Side-chain substitutions in a nanobody against a DUF4440 protein

The target is a DUF4440 domain-containing protein from Pseudoxanthomonas, possibly a single domain of it: MDSLLAELTALETELHHPGSPCTRERLERLLHPDFHEVGRSGVRYTRQGVIDFLATRTQVPNVVACDHRIDVMGPDLALLHFRSQELGGDGAPFHVALRASVWRRTDAGWQLSYHQGTPAAL

The starting nanobody, numbered sequentially along its chain, is: QVQLQESGGGLVQAGGSLRLSCAASGYTGSFYWMGWYRQAPGKEREFVAAIEYSGSTEYADSVKGRFTISRDNAKNTVYLQMNSLKPEDTAVYYCAAEGYRGSDSLYWGQGTQVTVSS

Predicted starting complex, target first:
Amino acid sequence: MDSLLAELTALETELHHPGSPCTRERLERLLHPDFHEVGRSGVRYTRQGVIDFLATRTQVPNVVACDHRIDVMGPDLALLHFRSQELGGDGAPFHVALRASVWRRTDAGWQLSYHQGTPAAL
Amino acid sequence: QVQLQESGGGLVQAGGSLRLSCAASGYTGSFYWMGWYRQAPGKEREFVAAIEYSGSTEYADSVKGRFTISRDNAKNTVYLQMNSLKPEDTAVYYCAAEGYRGSDSLYWGQGTQVTVSS
């Protein structure tokens, strides 16, 4: 069992959570000052744009993440890998992506520094 | 199923104006990003304008100062006000939208024709 894997998986999941309050204050603590991300489509997202979106959105799509694993690259640096997919009305998966997140440990705790999604092959 | 439906295209004289609309249906989340691309015959599809949920905008250089993008988040609708139209703006205009993580696929509309005559 890897307690860091469980911790970072929970933090990553919080950013996708529709039912939990995701206050601007909490988002500012979770997202590193240099944070940005690239979606599976190739579209770029800025830190402020992500904070504004997550703090104010009213509906969240039906998305599942699984197969989480980490590469610990130093005492303050980890790479979290996982798979995500949307679920259709019949529960069928679609829009499957492989994802990587760079987490940095700072005085503020673990912060997400970078995320990238890639469309999964067949 | 997610559907993006464009409207407001048509024929207009050079120097004129058009307002395009695109409404989304069948999406269970909020779109992070909505925007417009265009494709003239024999050319590649090119970016025109985009707007984030928060209101931040981006424009292609060729349309800056002439086109204005806006959105209504409650209606999942994006608009493109096109002023001072030129014949080189003639194209099929495609609405595009993207959610956030897990639903960060780019959805496309069927397109609406804009024709600018001199």

All structures and outcomes here are computed predictions, and none has been measured.

1. The first baseline is the starting nanobody. R101L replaces its CDR3 Arg101, which forms salt bridges with the target's Glu12 and Glu37, hydrogen-bonds to His16 and rests against His115. The substitution is likely neutral for binding, so the baseline stands. Leucine gives up the polar bonds but lies against target His16, His17, Glu37, Tyr45 and His115, suggesting that close packing can compensate for the lost charge.

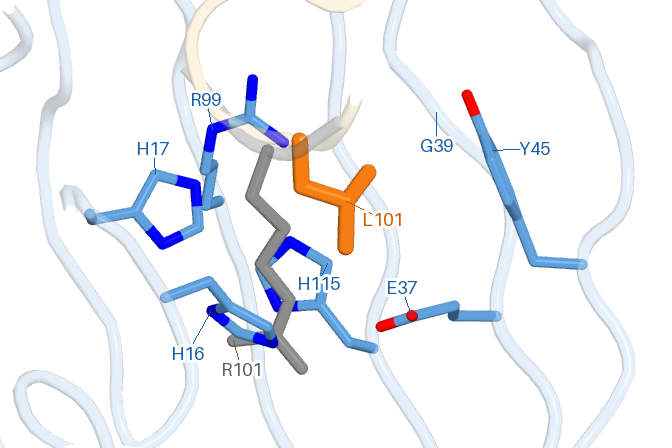
R101L near target His16, Glu37 and His115, with the old side chain gray, the new one orange and the target's residues blue. These views use one predicted model apiece and draw its polar contacts as dashes; only those that persist from model to model count as bonds in the text.

2. Y100R changes CDR3 Tyr100, which hydrogen-bonds to target Glu37 and nestles among Tyr45, Val50, Phe53 and Leu54. This candidate is predicted to fall far below the baseline. It cannot be placed on the target with confidence, so its contacts are unknown. A flexible, charged arginine is probably a poor substitute for a ring in such hydrophobic surroundings.

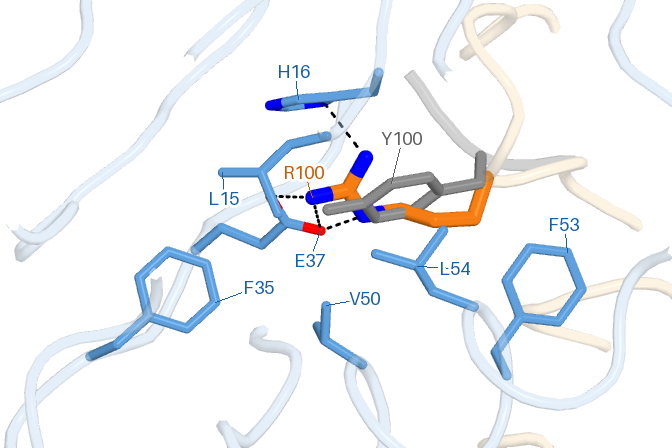
Y100R with target Glu37, Val50, Phe53 and Leu54.

3. L106I alters CDR3 Leu106, which only grazes target Ser41. Predicted recognition of the target is intact, with no gain to carry forward. Isoleucine sits more snugly against Ser41, while the binder's Ser105 loses its hydrogen bond to target His95. These small shifts may offset each other.

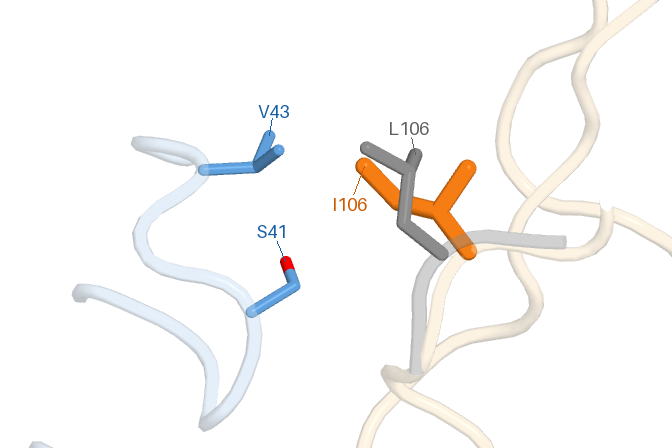
L106I beside target Ser41 and Val43.

4. S105P replaces CDR3 Ser105, a hydrogen-bond partner of target Arg40 and His95. Modelled binding deteriorates. Proline still touches His95 but makes neither bond, and the binder's neighboring Asp104 loses its salt bridge to target Arg99 and its contacts with Gly39 and the Arg40 backbone. Proline has no hydroxyl and restricts the backbone, so it probably disturbs this whole stretch of loop.

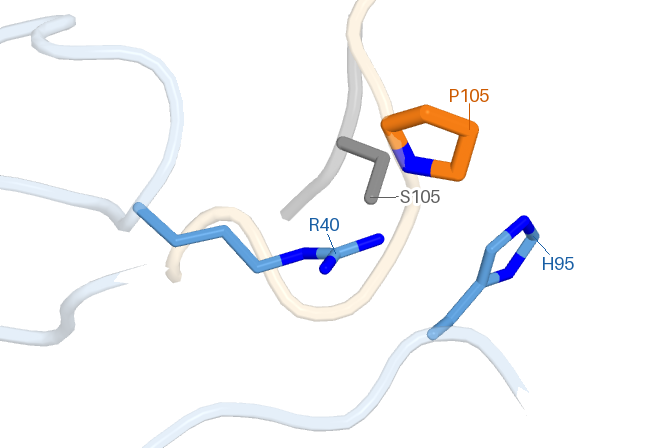
S105P beside target Arg40 and His95.

5. Y32K changes CDR1 Tyr32, whose ring covers target Tyr45, Gly49, Val50 and Phe53. The substitution is expected to impair binding. Lysine keeps contact with Tyr45 and Phe53 but lets go of Gly49 and Val50. A slender, charged chain seems to cover this nonpolar patch less well than a flat ring.

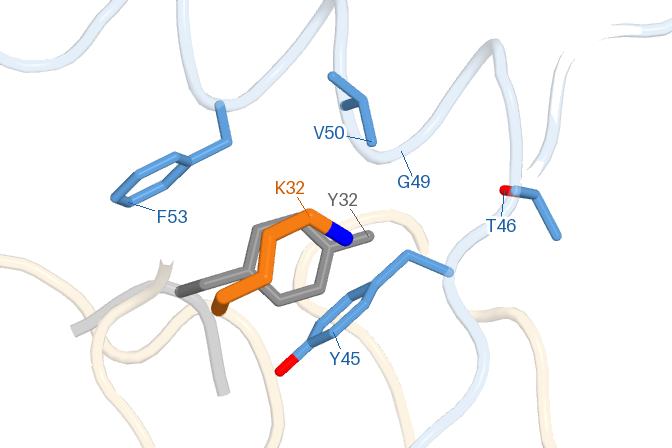
Y32K with target Tyr45, Gly49, Val50 and Phe53.

6. Y32R puts arginine in place of the same ring on the target's Tyr45 and Phe53 patch. It is likely detrimental to binding. Arginine gains a salt bridge with target Glu37, but the binder's Tyr100 loses its hold on that glutamate, and its Gly99 loses a backbone hydrogen bond to target Tyr45. The new ion pair appears to displace existing interactions.

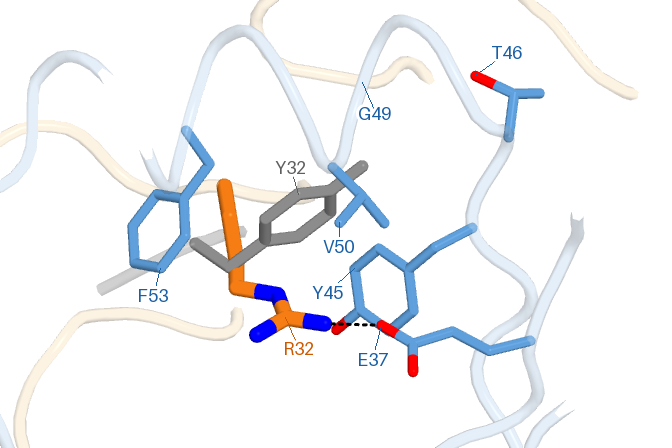
Y32R with target Glu37, Tyr45 and Phe53.

7. E98I+G99W changes adjacent CDR3 residues. Glu98 hydrogen-bonds to target Ser41 and Tyr45 and touches Val43, while the backbone of Gly99 bonds to Tyr45. The candidate is predicted to underperform the baseline. Isoleucine keeps only the Val43 contact, tryptophan just brushes target Gln59, and the binder shifts, pulling its Tyr100 away from Glu37 and Tyr45. Lost hydrogen bonds and added bulk are both plausible causes, and the pair cannot separate them.

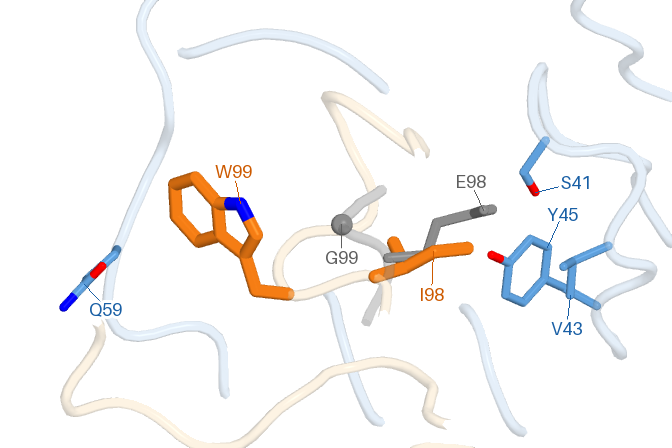
E98I+G99W with target Ser41, Val43, Tyr45 and Gln59.

8. Y107R replaces CDR3 Tyr107, which leans on target His95. Predicted recognition is better, and this candidate becomes the baseline. Arginine makes only glancing contact with target Glu86 and His95. Elsewhere, the binder's Leu106 meets target Val43 and its Gly99 loses the bond to Tyr45. Attraction to the acidic Glu86 may help, but no salt bridge appears, and the contacts do not clearly explain the gain.

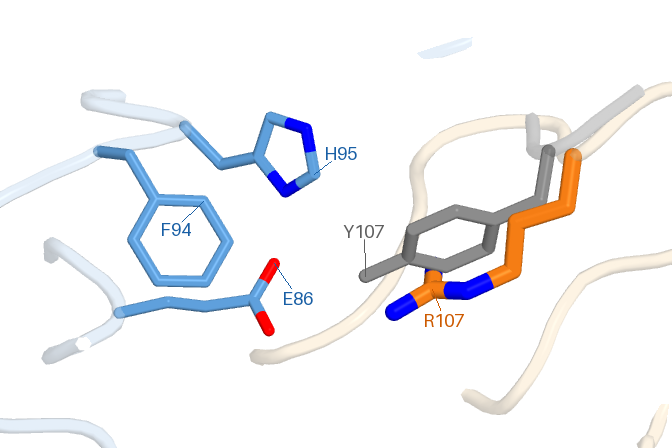
Y107R near target Glu86, Phe94 and His95.

9. Y100S removes the CDR3 ring that bonds to target Glu37 and fits among Tyr45, Val50, Phe53 and Leu54. Modelled binding deteriorates sharply. Serine makes only a faint contact with target Pro61, and the binder's Tyr32, Tyr53 and Glu98 lose contacts too. Taken with Y100R, this suggests that the ring anchors the interface, and that neither a small hydroxyl side chain nor a long charged one can replace it.

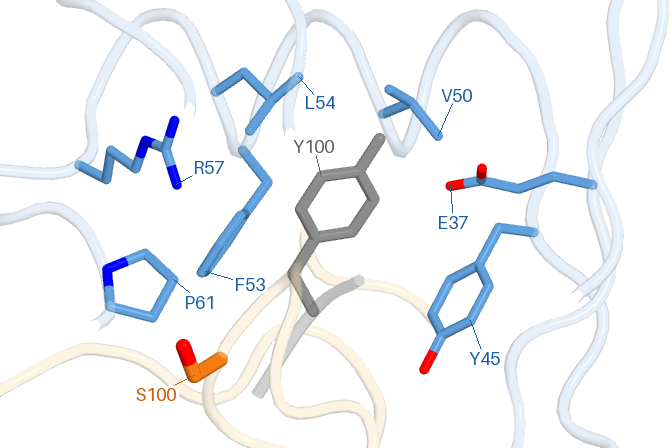
Y100S with target Glu37, Tyr45, Phe53 and Pro61.

10. S105T modifies CDR3 Ser105, which in this baseline hydrogen-bonds to target Arg40 and touches His95. The substitution is not expected to alter binding, and serine stays. Threonine hydrogen-bonds to both residues. Unlike proline, it preserves the hydroxyl and the backbone amide hydrogen, which may be why it is tolerated.

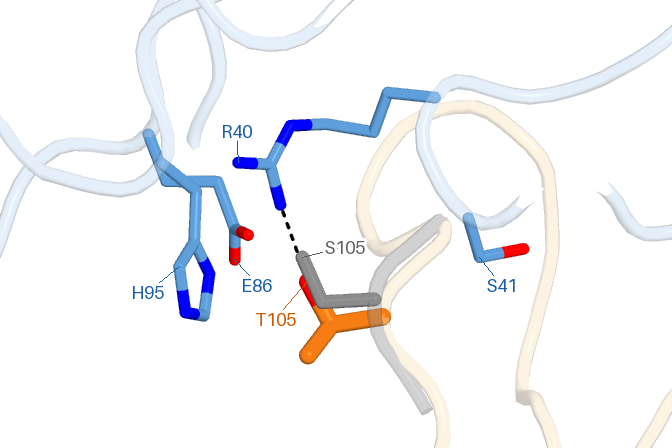
S105T beside target Arg40 and His95.

11. Y32R is now tried on the baseline carrying Arg107, where Tyr32 covers the target's nonpolar patch and also hydrogen-bonds to the Thr46 backbone. It is likely detrimental here as well. Arginine again pairs with target Glu37, while the binder's Tyr100 loses Glu37 and Tyr45. The repeat supports the idea that a salt bridge is a poor trade when it unsettles an anchor.

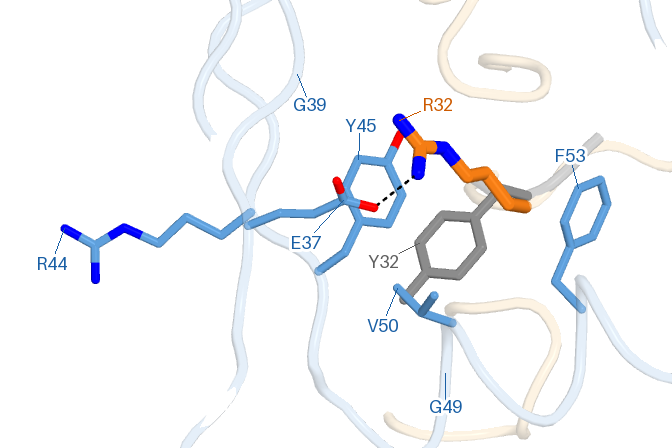
Y32R with target Glu37, Tyr45, Val50 and Phe53.

12. S30L enlarges CDR1 Ser30, which makes only light contact with target Phe53. The candidate is predicted to do worse than the baseline. Leucine gets no better purchase on Phe53, and the binder's Leu106 slips off target Val43. The added hydrophobic surface seems to go unused, though the contacts offer little explanation for the decline.

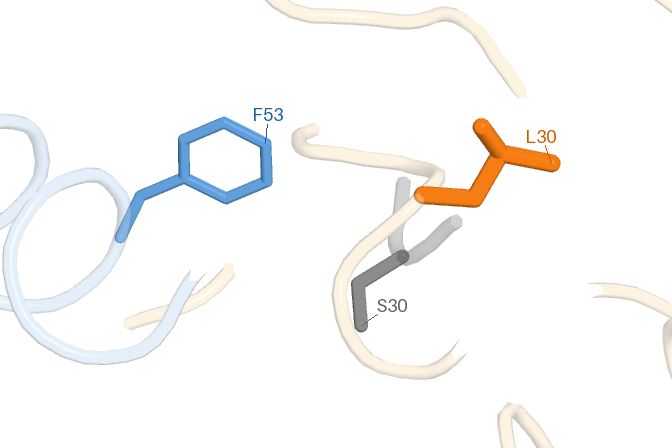
S30L near target Phe53.

13. E98D shortens CDR3 Glu98, which hydrogen-bonds to target Ser41 and Tyr45 and rests on Val43. Modelled recognition is better, making this the new baseline. Aspartate keeps those interactions and also fits against Tyr45, while the binder's Asp104 gains a backbone hydrogen bond to target Arg40. The shorter chain probably offers the same carboxylate with less flexibility and a closer fit.

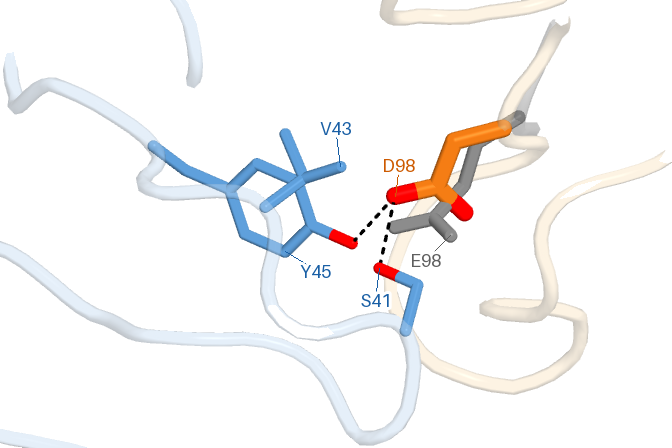
E98D with target Ser41, Val43 and Tyr45.

14. R101K exchanges one positive CDR3 residue for another. Here Arg101 pairs with target Glu12 and Glu37, hydrogen-bonds to His16 and His115, and lies near the like-charged Arg99. Predicted binding deteriorates. Lysine keeps the Glu37 bridge and the His16 bond but loses the Glu12 bridge and the His115 bond. Since leucine was tolerated with no bridge at all, those losses alone do not explain the result. Lysine may bring a charge into this site without enough partners to satisfy it.

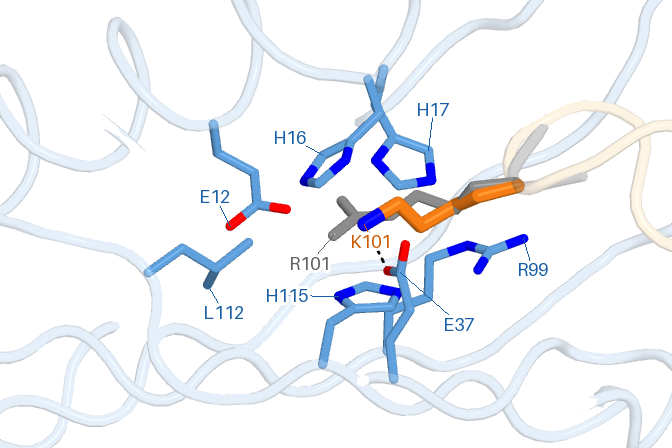
R101K with target Glu12, His16, Glu37 and His115.

15. Y32N shrinks CDR1 Tyr32, which now contacts target Tyr45, Gly49 and Phe53 and bonds to the Thr46 backbone. The change is expected to weaken binding. Asparagine reaches only Tyr45 and Phe53. Because it is uncharged, the trouble at this position probably goes beyond charge to the loss of tyrosine's broad ring and reach.

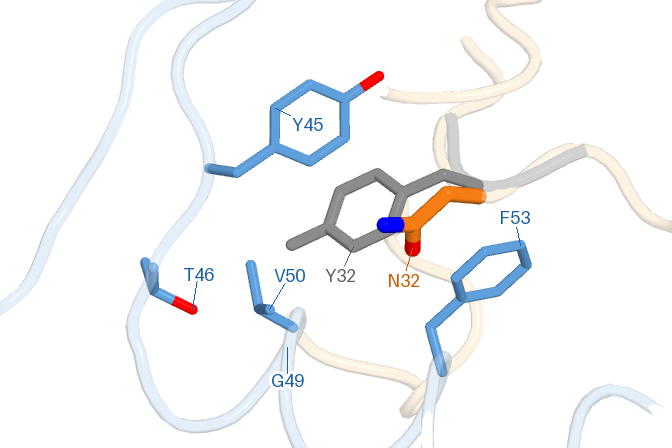
Y32N with target Tyr45, Thr46, Gly49 and Phe53.

16. G102R adds a long side chain at CDR3 Gly102, which skims target His17, Pro61, Val63, Glu86 and Arg99. It is likely detrimental to binding. Arginine lies against target His16 and Val63, while the binder's Arg101 loses His17 and the bonds around its Asp104 rearrange. The loop may need glycine's small size or flexibility, and extra positive charge near target Arg99 may also be costly.

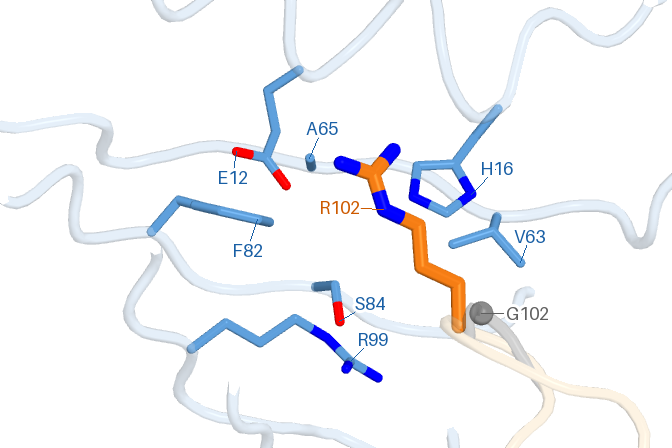
G102R with target His16, Val63 and Arg99.

17. R101N+S103V replaces CDR3 Arg101, with its salt bridges to target Glu12 and Glu37, and Ser103, which hydrogen-bonds to target Glu86. The candidate is predicted to perform like the baseline and is not carried forward. Asparagine hydrogen-bonds to target His16, Glu37 and Arg99, while valine trades serine's bond for packing against Pro61 and Glu86. The salt bridges again look dispensable, although one substitution could be masking the other's effect.

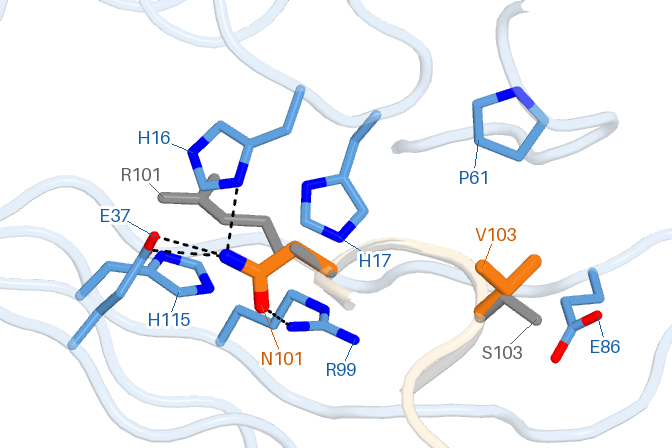
R101N+S103V with target His16, Glu37, Pro61, Glu86 and Arg99.

18. Y32K is tried on the baseline carrying Asp98 and Arg107, where Tyr32 touches target Tyr45, Gly49 and Phe53 and bonds to the Thr46 backbone. Predicted recognition is poorer. Lysine contacts Tyr45, Val50 and Phe53 but makes no bond to Thr46, and the binder's Tyr53 loses its hydrogen bond to target Thr56. Touching much the same residues apparently does not reproduce the fit of a ring.

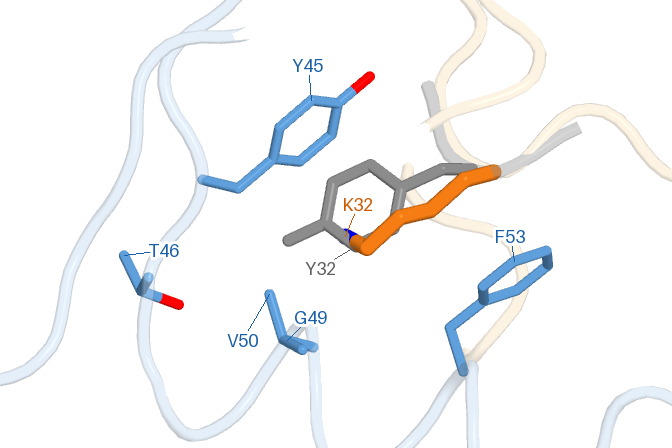
Y32K with target Tyr45, Thr46, Val50 and Phe53.

19. E52D+R101N shortens CDR2 Glu52, which hydrogen-bonds to target Thr46, and replaces CDR3 Arg101, which pairs with target Glu12 and Glu37 close to Arg99. Modelled binding improves, and both substitutions are kept. The new aspartate only grazes target Thr46 and Gly49, but the binder's nearby Ser54 gains hydrogen bonds to the target's Asp52 and Gln48 backbone. Asparagine bonds to target His16, Glu37 and Arg99, without arginine's like-charge repulsion. Either change could contribute, and neither is tested alone.

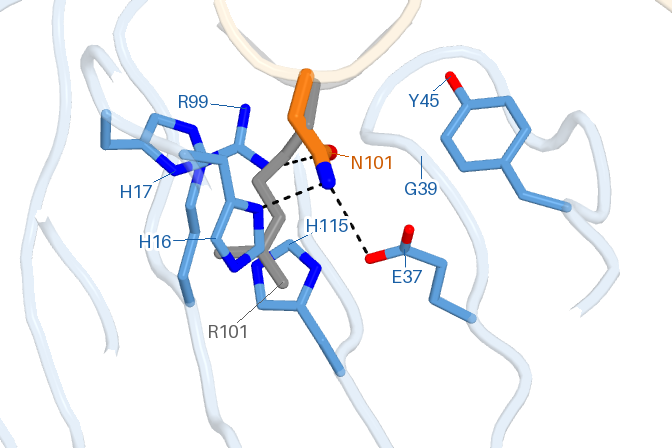
R101N with target His16, His17, Glu37 and Arg99.

The best design overall carries E52D+E98D+R101N+Y107R. It has a confidently modelled interface and is predicted to bind far better than the starting nanobody.

Its sequence is: QVQLQESGGGLVQAGGSLRLSCAASGYTGSFYWMGWYRQAPGKEREFVAAIDYSGSTEYADSVKGRFTISRDNAKNTVYLQMNSLKPEDTAVYYCAADGYNGSDSLRWGQGTQVTVSS

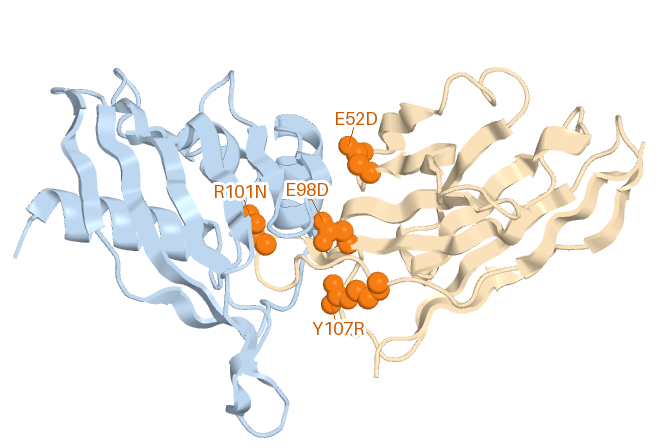
The whole final complex, with the target pale blue, the binder pale orange and the side chains that differ from the start as orange spheres.

Against this target, the predictions favor an aromatic core on the patch formed by its Tyr45, Val50 and Phe53. The binder's Tyr100 matters most, filling that patch while bonding to target Glu37, and its Tyr32 covers the adjoining surface and reaches the Thr46 backbone. The binder's Trp33 and Tyr53 add contacts with target Val43 and Phe53, though neither is varied here.

Around that core, the predictions favor compact polar side chains. Aspartate at binder position 98 bonds to target Ser41 and Tyr45, Asp104 holds target Arg40 and Arg99, and serine or threonine suits position 105. Position 101 needs no positive charge: leucine is tolerated, and asparagine, which bonds to target His16, Glu37 and Arg99, is favored together with aspartate at binder position 52. At the edge, arginine is preferred to tyrosine at position 107, for reasons that remain unclear.

Above all, the predictions argue against giving up the binder's tyrosines at 32 and 100, even for a new salt bridge. They also disfavor leucine at 30, lysine at 101, arginine in place of Gly102, proline at 105, and the bulky hydrophobic pair at 98 and 99.